Our target is a LytR/AlgR family response regulator transcription factor from Bacteroidota.

Target sequence: RPSPELPETPYLLVNVNKKRVKIFLADILYIESKKEYINIVTSQQAYLTKYPLGEIDQQLDKARFIRIHRSFIVAKEKIRAFNSAEVEIGGEQIPIGRSYKELVLSMLGEPLG

Starting binder sequence: MIEAKIERVGDTYILYLIIEGEEFIATLDKKGDLIITPAKNRKMSVFLSEDGSYNAIFELSGPEAEKLADKVLKIIEENKDELLELVKKLMQ

Predicted starting complex, target first:
Amino acid sequence: RPSPELPETPYLLVNVNKKRVKIFLADILYIESKKEYINIVTSQQAYLTKYPLGEIDQQLDKARFIRIHRSFIVAKEKIRAFNSAEVEIGGEQIPIGRSYKELVLSMLGEPLG
Amino acid sequence: MIEAKIERVGDTYILYLIIEGEEFIATLDKKGDLIITPAKNRKMSVFLSEDGSYNAIFELSGPEAEKLADKVLKIIEENKDELLELVKKLMQ
């Protein structure tokens, strides 16, 4: 049965070690800045590429991803828990930057207590 | 050959490029690094470092976007030395 074109699942096409790698947005847990590199962390593995965090922050859908720190962008749907200082994703505690707290809490909601 | 119109904005440059018939918009920062985006698709960016290495992050959905991505990467690879020369002249 020939299918009509289904909604495409969005992904990032990223150069890693001179290879082009497909990274589905739904698999991304968070993106971390490491100097001139970003580390794109998924549930399966991490991908390191030379790229500014601010540039990918501008590209990514704000409905899915939120920058919570000068060094971290996190996937909102992957947050298991949060408080005013950090979010928990995949067993990791990721800090909320001081200048990011007001925006982040407004987007995630106030924690109890 | 790269056709370029260059606009200085503060400490940076905005470059309007035509390369192999494709239009690009690029931003050159104070460090000499270039972010290049095809005018047709703002979800595609190529980060070209002054050392000649480049990395691309393209948010894609579907085969038509993939065809444009392949074309963009080929154009950048084939013209990166000329792009780096342009950057060098602007940074002097």

The structures here are all computed, and every effect on binding is a judgment drawn from a predicted interface, with nothing measured.

We begin with S45M/F47Y, which is expected to hurt relative to the starting design, our template until a variant improves on it. Binder F47 rests against target K50, Y51 and P52, while S45, on the same strand, only grazes the target. Both side chains grow and the complex can no longer be placed with confidence, but we cannot say which change is responsible.

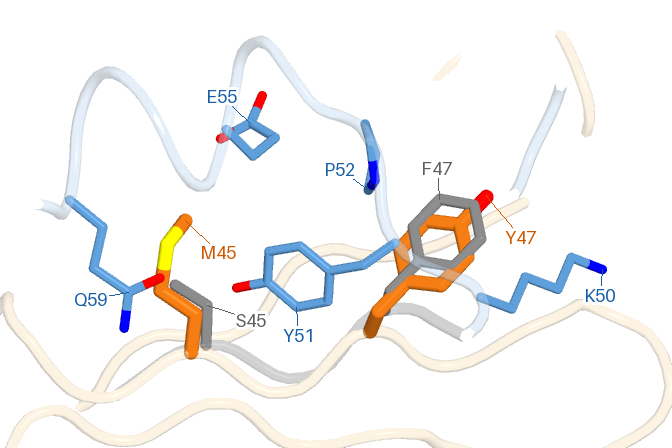
S45M/F47Y near target K50, Y51, P52, E55 and Q59, with old side chains in gray, new ones in orange and target residues in blue. Here and below, any dashes link polar atoms that lie close in one sampled model; the discussion ignores those that don't recur across predictions.

Next is F58H, predicted to be strongly deleterious. Binder F58 belongs to a strand that pairs with a target strand, and its backbone hydrogen-bonds to target L13. Histidine could make the same backbone bond, yet no reliable binding mode emerges. Perhaps the more polar ring supports this strand less well.

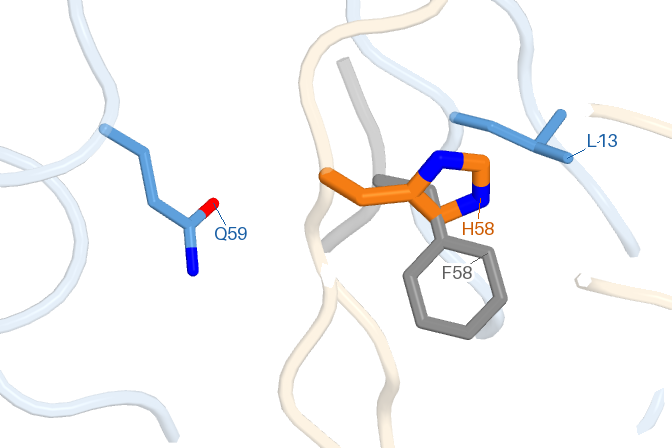
F58H with target L13 and Q59.

On that same strand, A56L is expected to hurt badly. Binder A56 pairs with target N15 through the backbone, and with leucine the docking becomes uncertain. Paired strands sit at a fixed spacing, so there may be no room for a large side chain.

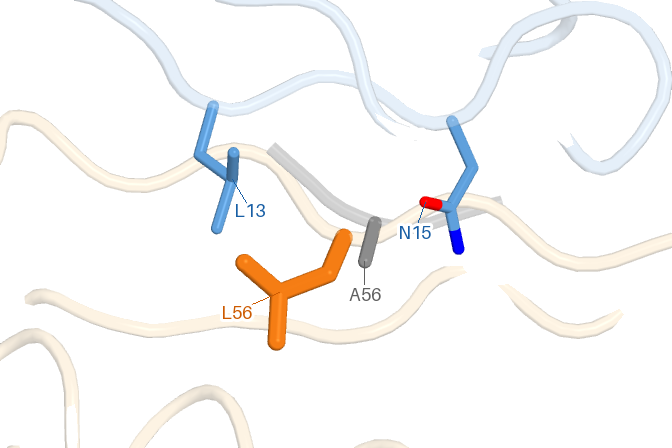
A56L with target L13 and N15.

Now take L60F, which is predicted to be highly deleterious. Binder L60 bonds to the backbone of target Y11 and lays its side chain against Y11 and L13. Phenylalanine is also hydrophobic, but gives no dependable complex, suggesting that shape matters here too.

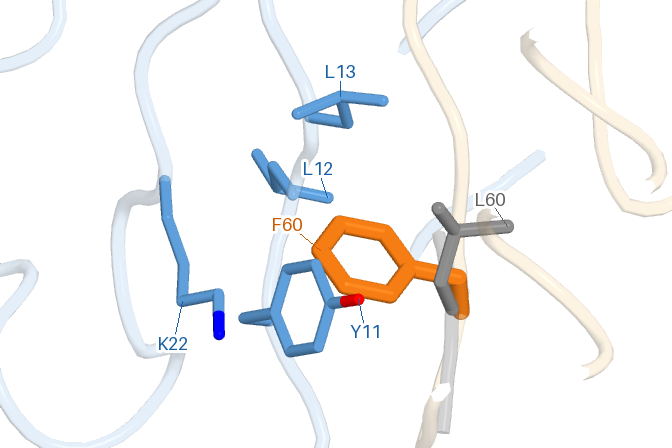
L60F, overlaid on the template's pose, with target Y11, L12, L13 and K22.

What about F58Y/L60K? The pair is expected to hurt, and again the binder's placement is unresolved. Lysine brings a charge to where leucine met target Y11 and L13, and tyrosine adds a hydroxyl to the ring at binder 58. Either could be the problem.

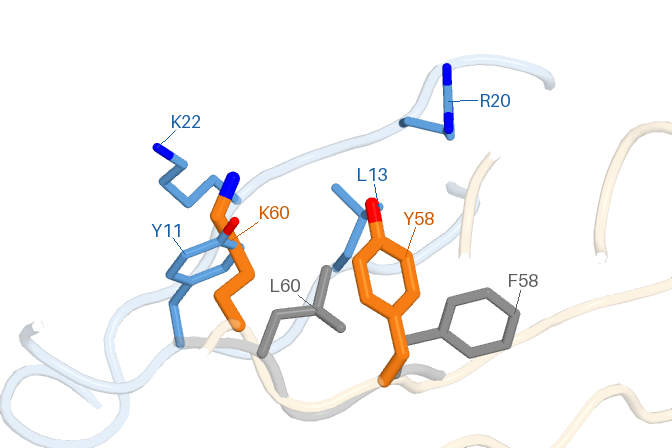
F58Y/L60K, overlaid on the template's pose, with target Y11, L13, R20 and K22.

The variant F47L/N55D is predicted to be deleterious. Binder L47 still touches target Y51 and P52, but no longer K50. Binder N55 was hydrogen-bonding to target T49 and the backbone of K50, and aspartate hardly makes contact. It lacks asparagine's amide donor, which may explain the loss. Elsewhere, binder S45 gains a hydrogen bond to target Y51, and binder D33 comes near the like-charged target E36. The two changes cannot be separated here.

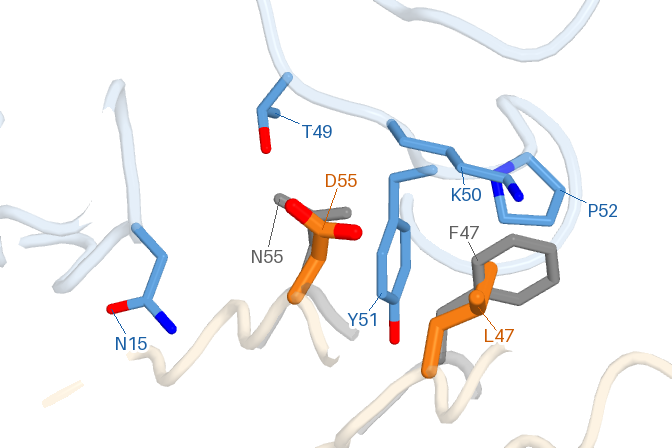
F47L/N55D with target N15, T49, K50, Y51 and P52.

With F47K/F58P, the predicted effect is severely deleterious, and there is no trustworthy pose to inspect. Chemistry offers suspects on both sides. Lysine at binder 47 would put a positive charge near target K50, and proline at binder 58, lacking a backbone NH, is poorly suited to pairing with target L13.

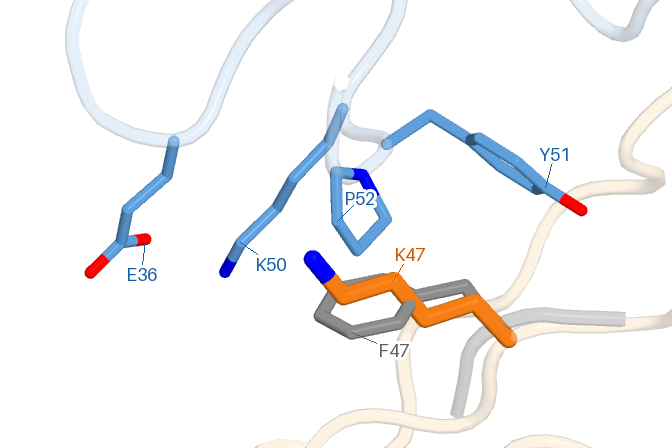
The F47K change, overlaid on the template's pose, with target E36, K50, Y51 and P52.

Then comes Y54S, predicted to be neutral. Binder Y54 only brushes target N15, and serine does the same, so the ring seems to add little. We keep the template as it is.

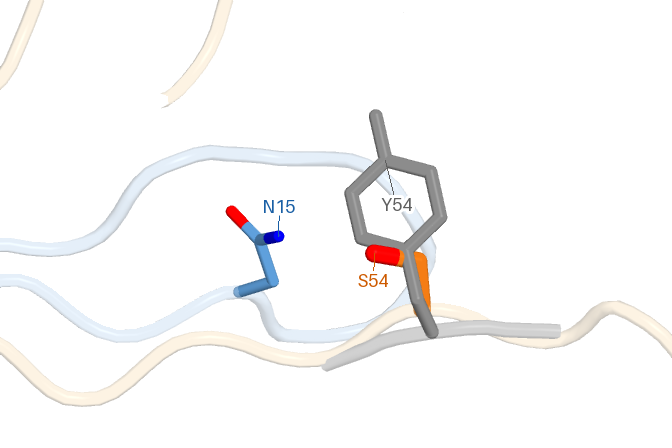
Y54S with target N15.

Further along the strand, E59V is expected to help. The binder's glutamate lay against target L12 and L25, an oily setting for a carboxylate. Valine keeps the contact with L12 and touches target Q59 in place of L25. A nonpolar side chain that favors strands plausibly fits better. Meanwhile, binder S45 settles against target E55 and hydrogen-bonds to it, and binder I35 lets go of target P52. This variant becomes the template.

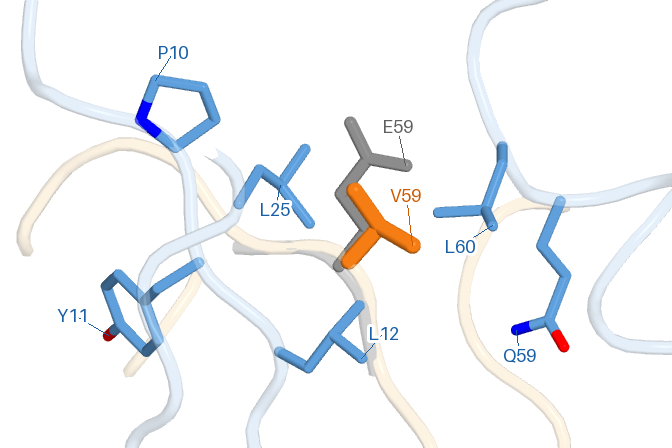
E59V with target P10, Y11, L12, L25, Q59 and L60.

On that template, S45E is expected to hurt a great deal. The serine's hydrogen bond to target E55 gives way to two carboxylates close together, and their repulsion is the likely cause. Binder K43 also loses the hydrogen bond from its backbone to target Q59.

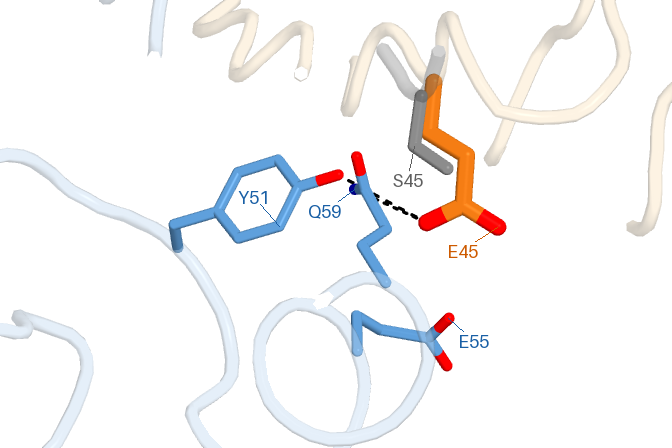
S45E with target Y51, E55 and Q59.

We turn to S49E/V59G, which is predicted to be deleterious. Binder E49 replaces the serine's hydrogen bond to target K50 with a salt bridge, while glycine at binder 59 gives up the packing against target L12 and Q59. The surroundings shift too: binder S45 moves from target E55 to Y51, binder N55 stops packing against K50, and binder Y54 pairs with the backbone of target N17. Losing the valine may outweigh the salt bridge, though neither change is tested alone.

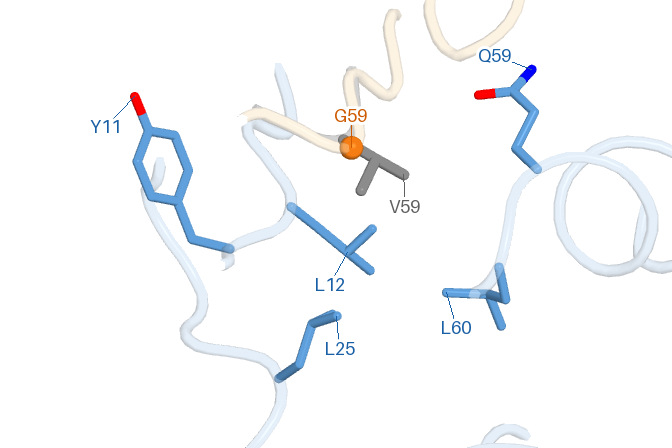
The V59G change with target Y11, L12, L25, Q59 and L60.

Moving to the binder's helix, E66R is predicted to be beneficial. The glutamate hydrogen-bonded to target Y11, leaned on it, and formed a salt bridge with target K22. Arginine gives all that up, lies against target L13, and sits near the like-charged target R20. Its long side chain may usefully cover L13, but the contacts do not readily explain the gain. We carry E66R forward.

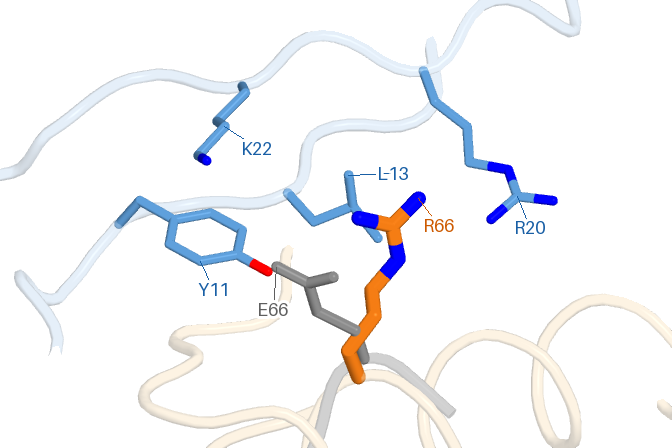
E66R with target Y11, L13, R20 and K22.

Now consider E22M, which is expected to help. Neither glutamate nor methionine at this binder strand position keeps a steady contact with the target, so the interface offers no explanation. The effect may be indirect, through the binder's own fold. M22 joins the template.

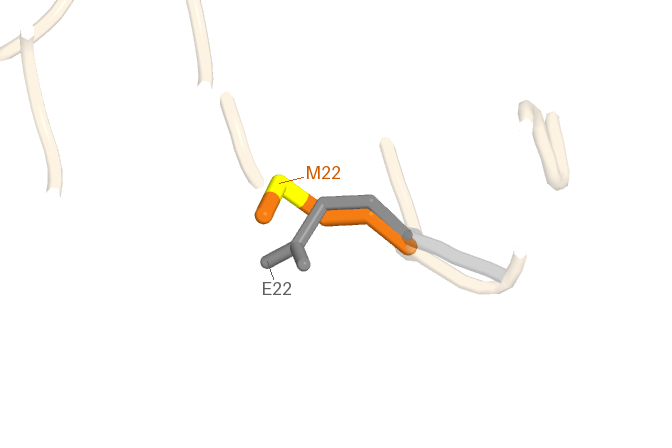
E22M, with no target residue close enough to be drawn.

In the loop after the pairing strand, S61V is expected to hurt. Binder S61 touches target P10 and hydrogen-bonds to the backbone of target E8. Valine keeps the P10 contact but has no hydroxyl, and the missing bond probably accounts for the difference.

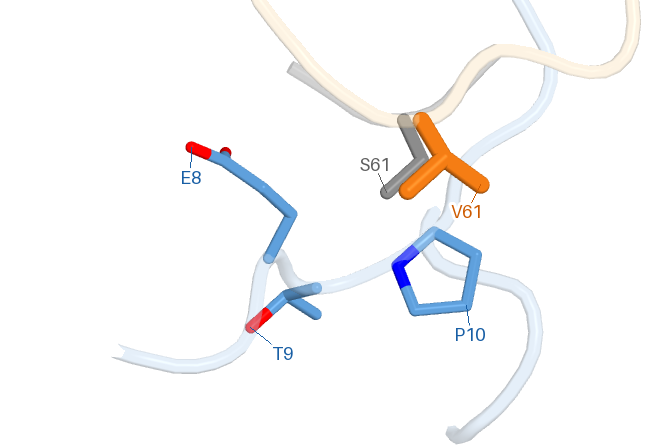
S61V with target E8, T9 and P10.

For I35M/F47L, the predicted effect is beneficial. Binder I35 was touching only target E55, and the longer methionine reaches P52 as well. Binder L47 keeps target K50 but releases Y51 and P52. Target K50 also switches its salt bridge from binder D51 to D33, and its backbone loses the bond to binder N55. We saw F47L fare worse alongside N55D, so its context may matter, and we cannot credit either change alone. Both enter the template.

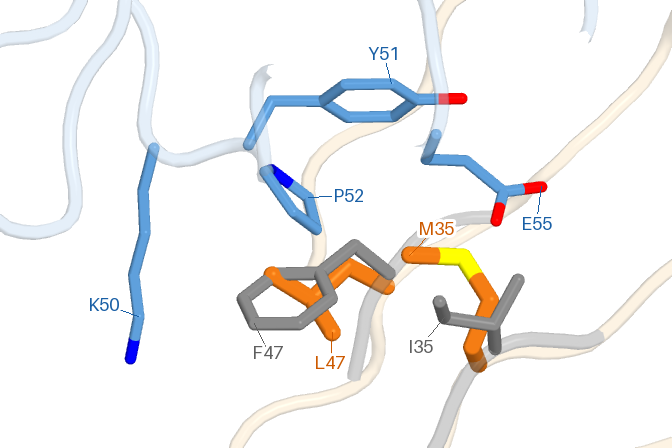
I35M/F47L with target K50, Y51, P52 and E55.

The pair L60K/S61I is predicted to be strongly deleterious, leaving no convincing arrangement of the two chains. It removes both the binder leucine that rests on target Y11 and L13 and the hydroxyl that reaches the backbone of target E8. That fits the earlier results at these positions, without telling us how the cost divides.

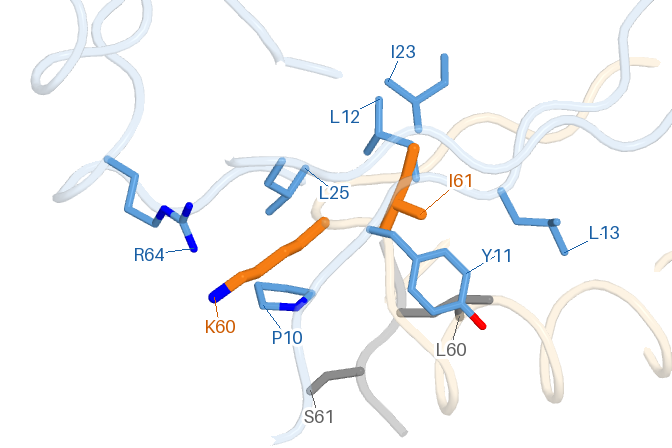
L60K/S61I, overlaid on the template's pose, with target P10, Y11, L12, L13, I23, L25 and R64.

How about N55W? It is expected to hurt. The binder's tryptophan touches target V16 and K50, but the asparagine's hydrogen bond to target T49 is gone, and binder F58 loses its side-chain contact with target L13. As with the aspartate variant, a worse result accompanies the loss of the T49 bond, so that bond may be worth more than added bulk.

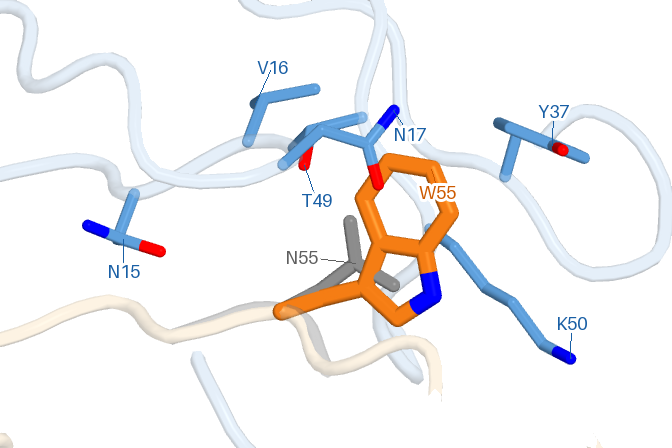
N55W with target N15, V16, N17, Y37, T49 and K50.

Next, I57L is predicted to be very deleterious. Binder I57 nestles among target L12, V14, Y51 and I56, and its backbone hydrogen-bonds to target Q59. Leucine loses L12 and that bond. The backbone bond from binder K43 to Q59 also goes, as does the salt bridge between binder K31 and target E36, although binder S45 gains a backbone bond to target Y51. Leucine merely moves a branch outward by one carbon, so this hydrophobic patch appears very particular about shape.

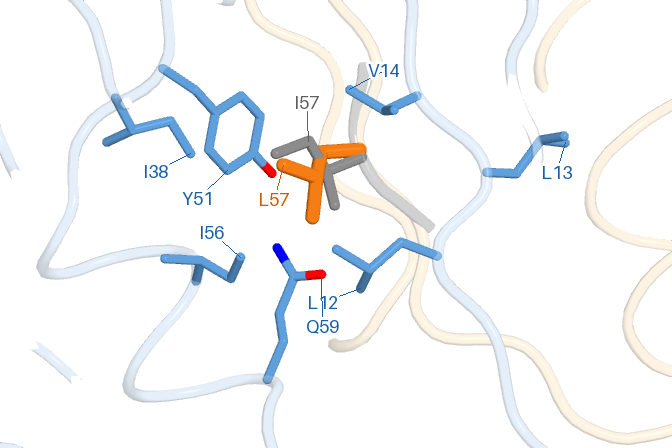
I57L with target L12, L13, V14, I38, Y51, I56 and Q59.

The change R42T is predicted to be neutral. In this binder loop, arginine and threonine alike only skim target Q59. Binder Y54 picks up contacts with target N17, to no evident benefit, and the template stands.

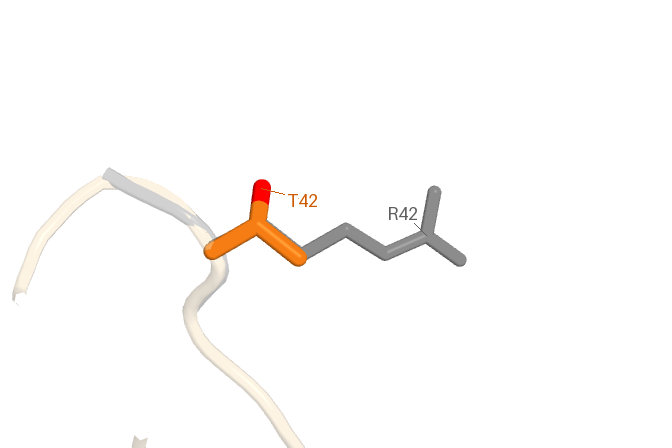
R42T, with no target residue close enough to be drawn.

That leaves the starting design with E22M/I35M/F47L/E59V/E66R as our best. Its interface is modelled with confidence, and it is predicted to bind far better than the start.

Final binder sequence: MIEAKIERVGDTYILYLIIEGMEFIATLDKKGDLMITPAKNRKMSVLLSEDGSYNAIFVLSGPEARKLADKVLKIIEENKDELLELVKKLMQ

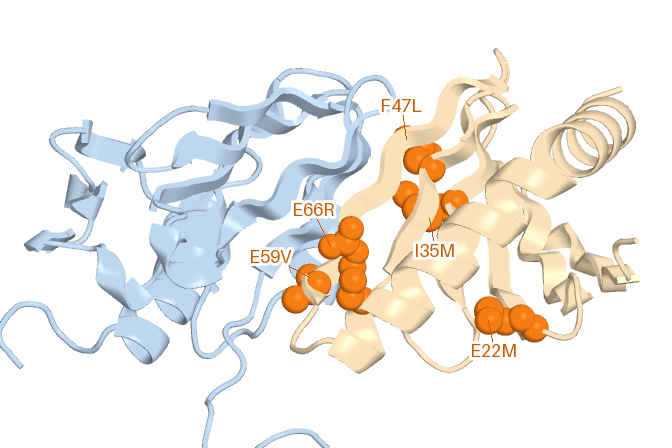
The final complex, with the target in pale blue, the binder in pale orange and the side chains that differ from the start as orange spheres.

So what does this target want? The predictions favor, above all, a binder strand whose positions 56, 58 and 60 pair with the backbone of target N15, L13 and Y11. Along it, they favor a small alanine at 56, phenylalanine at 58 and leucine at 60, with isoleucine at 57 for the target's hydrophobic patch and valine at 59 against target L12.

Around that strand, they favor compact hydrogen-bonding side chains: binder N55 for target T49, S61 for the backbone of target E8, and S45 for target E55. Methionine at binder 35 and leucine at 47 are favored as a pair over target K50, P52 and E55, while R66 and M22 are favored for less clear reasons. Binder K31, D33 and D70 form modelled salt bridges with target E36, K50 and R20, but are never varied. Binder 42 and 54 tolerate the smaller residues tried.

The predictions argue against a negative charge facing target E55, extra bulk at binder 56, and trading the hydrogen bonds at binder 55 or 61 for hydrophobic contact. At binder 57, 58 and 60, even conservative replacements are expected to hurt badly.